Editing a minibinder against nuclear receptor 2C2-associated protein

The site on nuclear receptor 2C2-associated protein poses a mixed chemical problem. It is built mostly from loops, with aromatic rings lying close to charged groups and backbone atoms, so a binder has to cover greasy surface while accommodating polar neighbours. The binder here is an 89-residue minibinder. All structures and binding effects are computed with a model, and none is measured.

Target sequence: MVTSVLSSVTISRVSSVLNRDVKQFGKQFLFDGREETCWNSDQGSCQWVLMEFPQNVLVSQIHLQFQGGFSCQTCALEGCYKDGELVKIADFYPEDTNTLQKFTFAEQSVSKLRVSFLNSTDFFGRITLYHLDVLG

Starting binder sequence: MVKKLLREILKMMREELKGKVTGEPVSKSEEKRLKNPKMLMIDILKNPVEGVSEEEIIQKFKKMFEELSPKQQKKRIQLFEEELEELEK

This is the structural model for those sequences.
């Protein structure tokens, strides 16, 4: 049985926010449990979400819900062991739809996770993400 | 022209919804979610990307629109109609 580790996140950052309008589209909307709120990135070639934990946590699953048309061809997951460099954990290939998508990977012990969204399906490289969860 | 393309998109949306039962109005949360795609997509109409045809843009709007329920489609059309009115002022 896997459970969310998001309650342990102490720091989160995102690559960008559309028009810097954090009040409407900021990172907090990834985690608030509301279906209508989202993180909207600004334009650009590489968008990402970084999560930091106060201690190492075990993770093995990630949940993503995009806005179709503003998703990506490849999600790259990286983690940090013992405050070292971010290391590749896995790549995922989501569908360009609005549905909640779940991806499993080999269990890792990490203090930081970065999810990078490569090759956005938006013409400007934007990502719209309604929900993000990490489980272990 | 932004207005011309927006009118073509509205025509496509109206044809897709034609004959469907829309039911109850969307909730406030559904409305807020529908406004997000409208905001992001309007930027592409105003800021053309080199190498992206009008046909590709219309197909993207169509794909996103087809994912919506009939009540959501009705609201999406209303939001696009409001945008067109604003541009015509």
């Amino acid at each position: 049985m896997v459970t969310s580790v998001l309650s342990s996140v102490t720091i989160s950052r995102v690559s960008s926010v559309l028009n810097r309008d954090v009040k409407q589209f900021g990172k907090q909307f990834l985690f608030d449990g509301r279906e209508e709120t989202c993180w909207n990135s600004d334009q650009g070639s590489c968008q990402w979400v970084l999560m930091e934990f106060p201690q190492n946590v075990l993770v093995s699953q990630i949940h993503l819900q995009f806005q179709g048309g503003f998703s990506c061809q490849t999600c790259a997951l990286e983690g940090c062991y013992k405050d070292g460099e971010l290391v590749k954990i896995a790549d995922f290939y989501p569908e360009d739809t609005n549905t909640l998508q779940k991806f499993t990977f080999a269990e890792q012990s990490v203090s930081k996770l970065r999810v990078s969204f490569l090759n956005s399906t938006d013409f400007f490289g934007r990502i719209t993400l309604y929900h993000l969860d990490v489980l272990g | 022209m932004v207005k011309k393309l927006l009118r073509e998109i509205l025509k496509m949306m109206r044809e897709e919804l034609k004959g469907k039962v829309t039911g109850e109005p969307v909730s406030k949360s559904e409305e807020k979610r529908l406004k997000n795609p409208k905001m992001l997509m309007i930027d592409i109409l105003k800021n053309p990307v080199e190498g992206v045809s009008e046909e590709e843009i219309i197909q993207k709007f169509k794909k996103m629109f087809e994912e919506l329920s009939p009540k959501q489609q009705k609201k999406r059309i209303q939001l696009f109609e409001e945008e067109l009115e604003e541009l015509e002022k």

The binder meets the target through its second and third helices and the loop between them. Each mutant is made from the running best and compared with it, beginning with the starting design.

The first mutant combines L40H and K60S. L40, in the second helix, touches the target's L18, F70 and R126, with a backbone hydrogen bond to R126. K60, in the third, hydrogen-bonds to the backbone of target G69 and T121 and lies against F123. Swap in both edits and the binder is predicted to be much weaker. It has no reliable placement on the target. Histidine is more polar than leucine and serine lacks lysine's reach, so either could be responsible.

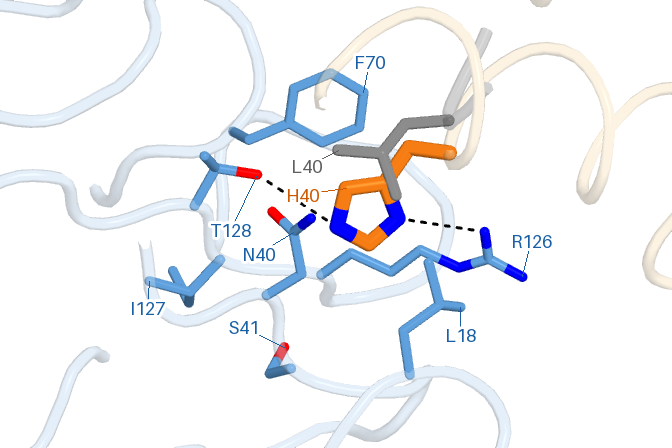
L40H beside target F70 and R126, with the old side chain gray, the new one orange and target residues blue. Dashes in these pictures mark polar contacts in a single prediction; the text counts only contacts that most of the models share.

Next come L40W and I44Y. L40 sits against the target's L18, F70 and R126, and I44, one helical turn along, against F123 and F124. When the two are introduced, the modelled complex is far weaker, and its geometry is uncertain. Two large rings on one helix face may crowd the site, though their effects cannot be separated.

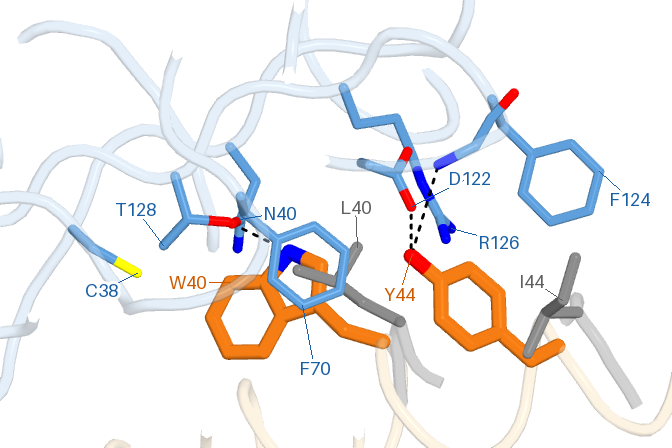
L40W and I44Y near target F70, F123, F124 and R126.

I57V shortens a third-helix residue that touches target F123. The predicted binding call is a large loss, with no dependable bound structure. Only one carbon is removed, which suggests that a close fit matters here, against F123 or within the binder itself.

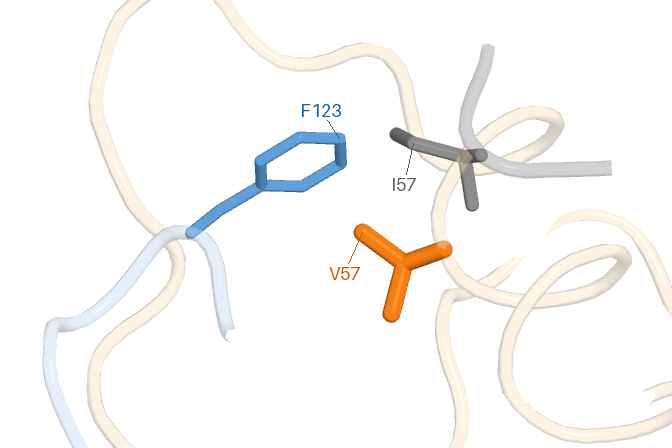
I57V beside target F123.

R33K is paired with L40F. R33, in the second helix, contacts the target's E36 and Y130, while L40 lies by F70. With these edits, predicted affinity falls steeply and the binder's position is unresolved. Lysine keeps the charge but offers fewer hydrogen bonds, and phenylalanine again puts a ring at position 40. Either may contribute.

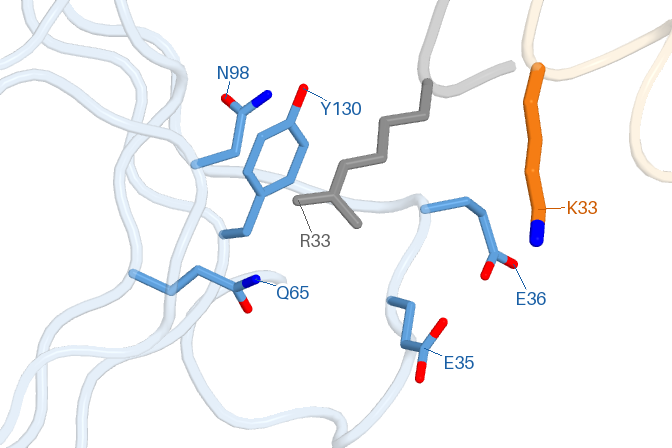
R33K, laid onto the earlier design's pose, near target E35, E36, Q65 and Y130.

K60P replaces the lysine that reaches the backbone of target G69 and T121. This swap gives a weaker binder in the prediction, with no trustworthy docking. Proline cannot make those hydrogen bonds and tends to bend a helix, so both contact and shape probably suffer.

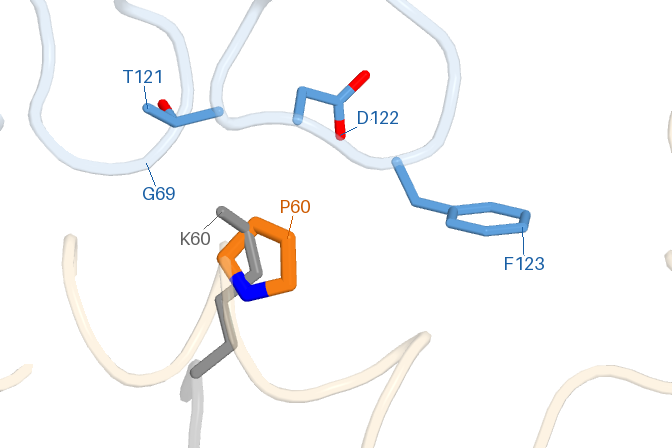
K60P near target G69, T121, D122 and F123.

N36Q and I57E change a second-helix contact with target F25 and the isoleucine against target F123. With both present, the complex is predicted to be far weaker, and no clear binding mode emerges. A carboxylate seems ill suited to a position where even valine does poorly, although N36Q is not tested alone.

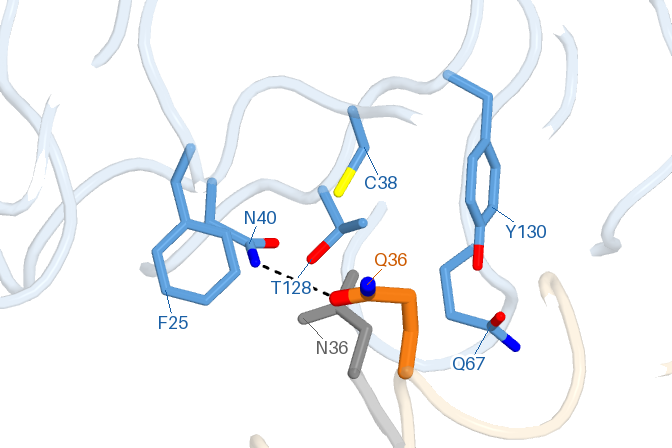
N36Q near target F25, C38, N40 and Y130.

The following mutant carries N36F and I44F, replacing residues that touch the target's F25 and its F123–F124 pair, respectively. The computed call is essentially no change, and the starting design remains the running best. The binder's F36 now meets target C38, its F44 keeps both aromatic partners, and L40 loses target L18. A ring can evidently fit at 44, which casts more suspicion on L40W in the earlier pair.

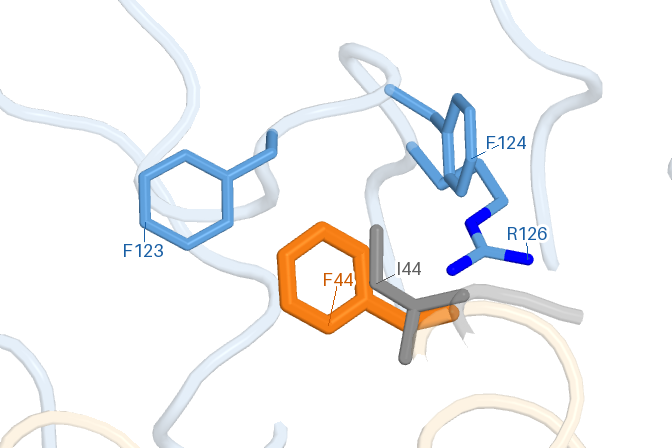
I44F beside target F123, F124 and R126.

I44D and E56Q come together. I44 rests against target F123 and F124, while E56, in the third helix, only grazes F123. So modified, the binder rises sharply in predicted affinity and becomes the running best. D44 gives up the aromatic contacts and forms a salt bridge with target R126, despite lying near the like-charged D122. Q56 settles against F123, and the binder's M39 picks up target F25.

There are costs as well: D43 loses its own bridge to target R126, L40 loses target L18 and its backbone bond to R126, and K60 comes close to that arginine's positive charge. The new salt bridge and the removal of an acid beside F123 are both plausible sources of the gain.

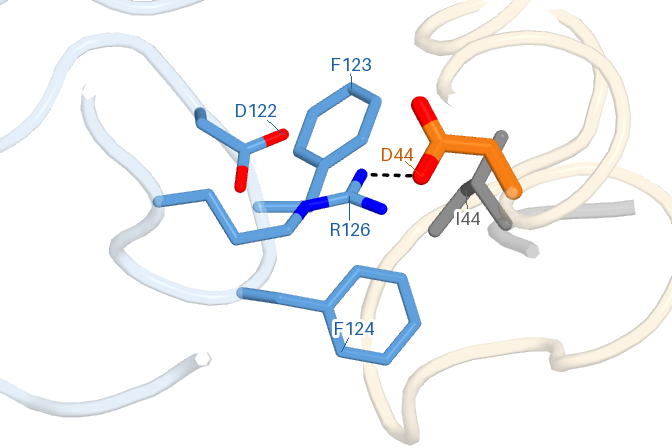
I44D among target D122, F123, F124 and R126.

Q56A trims the newly placed glutamine that lies against target F123. The swap yields a stronger predicted binder, and it is carried forward. A56 still touches F123, and the binder's K63 gains a salt bridge with target D96. The glutamine amide is apparently unnecessary, and a small, helix-favouring residue may let the third helix seat better.

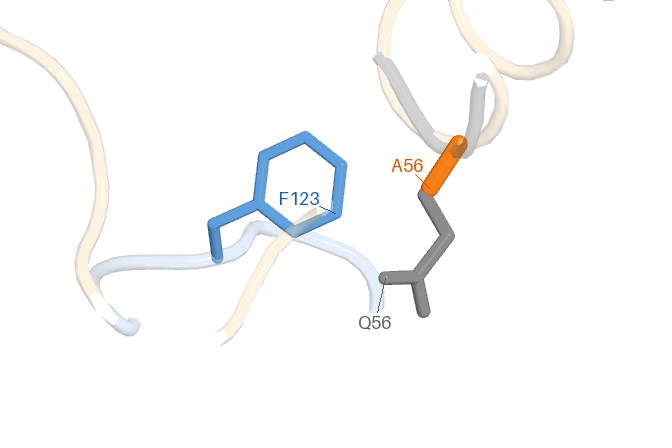
Q56A beside target F123.

L40E and V49W alter a leucine now touching target F70 and a loop valine touching target F124. When they are introduced, the modelled complex is much weaker and cannot be placed with confidence. A charge against F70 could be costly, as could a bulky indole in the loop.

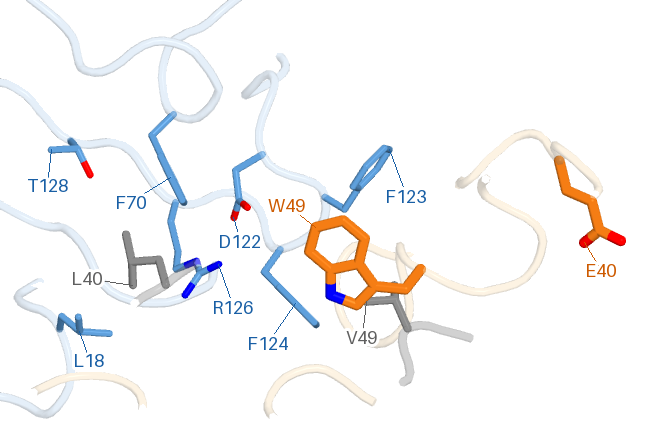
V49W and L40E near target F70, F123, F124 and R126.

L40F returns, this time with D44E. L40 contacts target F70, and D44 pairs with target R126. The predicted call is a heavy loss, without a settled bound structure. Glutamate's extra carbon could misplace the charge, but every mutant that replaces L40 has fared badly, so the phenylalanine is at least as suspect.

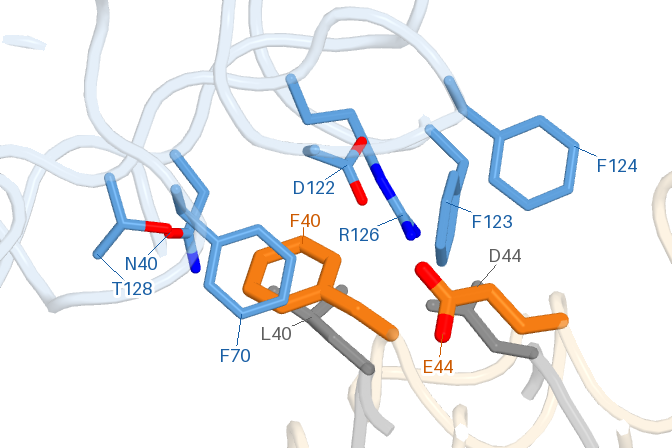
L40F and D44E near target F70, D122, F124 and R126.

I42V changes a second-helix residue with no consistent target contact. Predicted affinity drops sharply, and the binder's placement becomes uncertain. Interface contacts do not explain this. The isoleucine may support the binder's own fold.

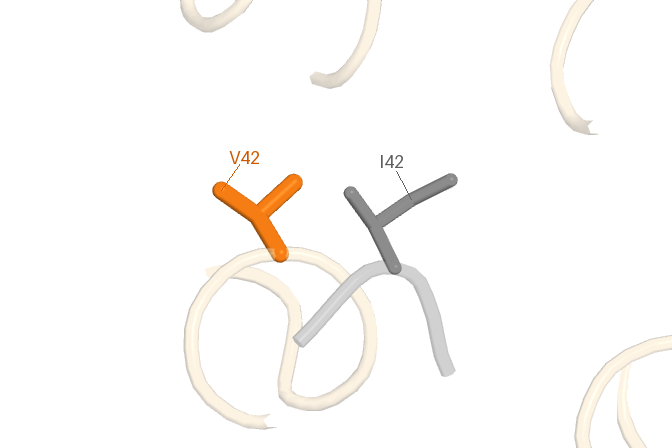
I42V, with no target residue close enough to be drawn.

V52P edits a loop residue that touches target F123. Swap it in and the binder is expected to be far weaker, with no well-defined complex. Proline restricts the backbone and removes an amide hydrogen, which may distort the loop that presents both V49 and V52.

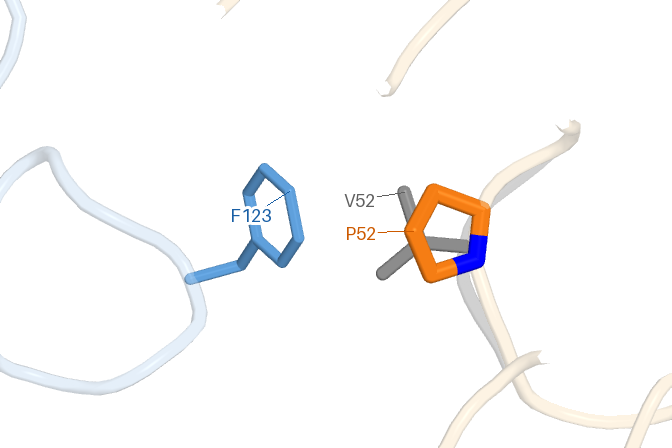
V52P beside target F123.

S29A and P37A both lie in the second helix, where S29 hydrogen-bonds to target E36 and P37 touches target Q67. With the two alanines, the predicted complex is tighter, and this mutant becomes the running best. Each alanine keeps its target neighbour, though the serine's hydrogen bond is gone. The binder's R33 leaves target E36 and gains a hydrogen bond to Q65, M41 contacts target F70, and D43 recovers its bridge to target R126. A more regular helix could account for this, but neither edit is isolated.

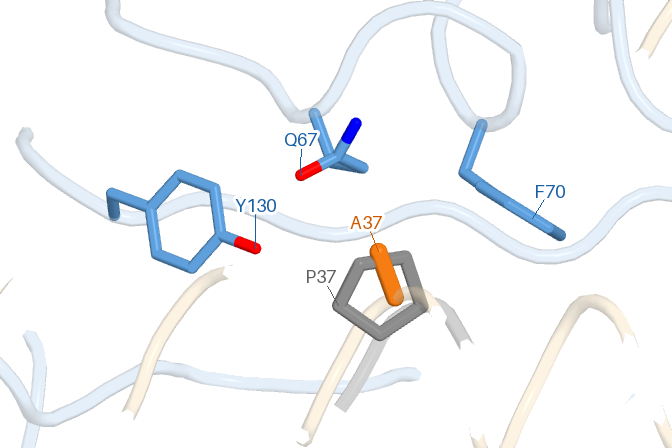
P37A near target Q67, F70 and Y130.

R33H and K60L replace two well-connected residues. R33 hydrogen-bonds to target Q65 and the backbone of E35, and both touches and bonds to Y130. K60 bonds to the backbone of target G69, touches F70 and F123, and forms a salt bridge with D122. The computed call is a large loss.

H33 keeps E35 and Y130 but misses Q65, and L60 retains only F123. The binder's V49, A56 and I57 all lose F123, although its N36 gains a hydrogen bond to target Y130. The lysine may anchor this part of the interface, consistent with the serine and proline results, but R33H could share the blame.

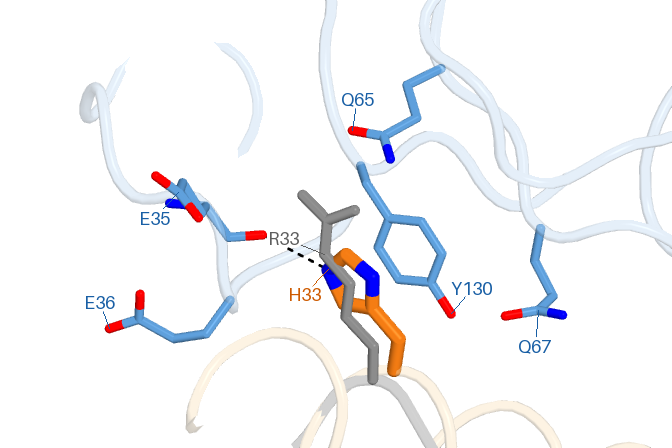
R33H near target E35, E36, Q65 and Y130.

E67L replaces a third-helix glutamate that touches target T97 and N98 and hydrogen-bonds to N98, including its backbone. Predicted affinity holds about steady, and the running best is unchanged. L67 touches only T97, and the binder's K63 loses its bridge to target D96. These polar contacts seem dispensable, or else the leucine's nonpolar contact compensates for them.

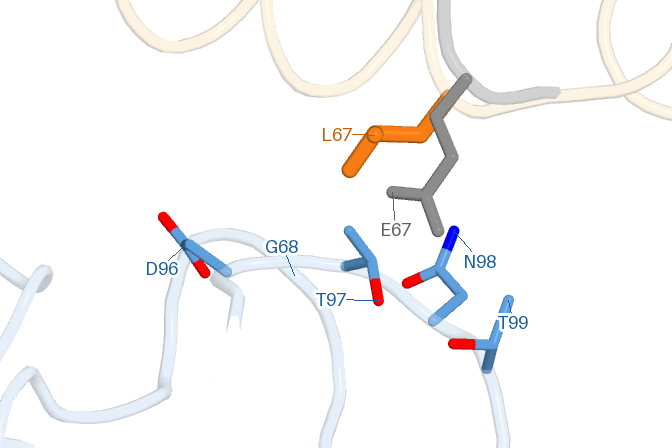
E67L near target D96, T97 and N98.

E67K reverses the charge of that same glutamate beside target T97 and N98. With this swap, the binder comes out weaker in the prediction. K67 bonds to the backbone of target D96 instead, and the binder's N36 gains a bond to target Y130. Meanwhile R33 loses target Q65, and A56 and I57 lose target F123. Since leucine is tolerated, the likelier cause is that lysine shifts the binder, rather than that the acid is essential.

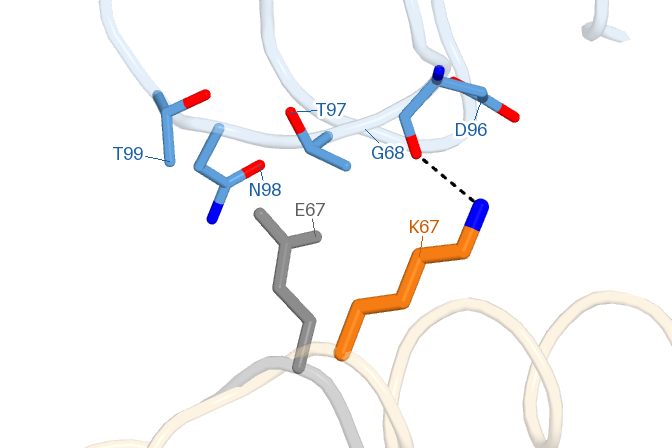
E67K near target D96, T97 and N98.

The overall best is the mutant that added the alanines at 29 and 37. Relative to the start, it carries S29A, P37A, I44D and E56A, the last by way of glutamine. Its predicted binding is far better, and its interface is modelled with confidence.

Final binder sequence: MVKKLLREILKMMREELKGKVTGEPVSKAEEKRLKNAKMLMIDDLKNPVEGVSEEAIIQKFKKMFEELSPKQQKKRIQLFEEELEELEK

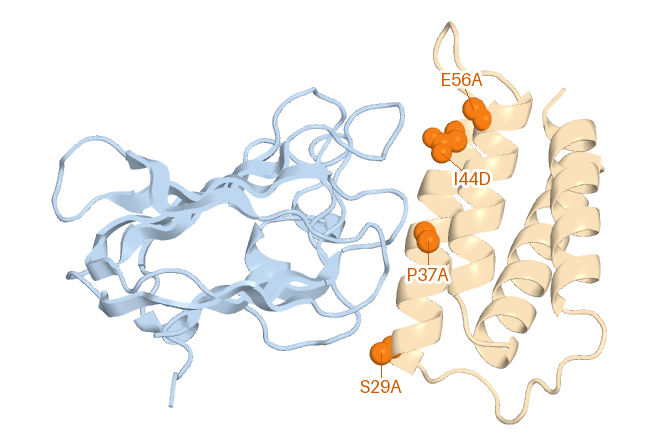
The final complex, with the target pale blue, the binder pale orange and side chains that differ from the start as orange spheres.

For this target, the predictions favour close-fitting aliphatic side chains around its aromatic rings. The binder's V49, V52, A56 and I57 gather around target F123, while L40, M41 and M64 cover target F70. Isoleucine is preferred to valine at 57, and alanine to glutamine at 56. Leucine is the safest choice at 40, although its replacements were all tested alongside other edits.

The predictions also favour charges placed to match the adjoining target loop: aspartates at binder positions 43 and 44 for target R126, and lysine at 60 for target D122 and the G69 backbone. Arginine at 33 serves target E35, Q65 and Y130, and the alanines at 29 and 37 are favoured as a pair. Position 67 accepts glutamate or leucine. The edits to avoid, on these predictions, are lysine at 67, proline at 52 or 60, and shortening I57 or I42, even though I42 makes no steady contact with the target.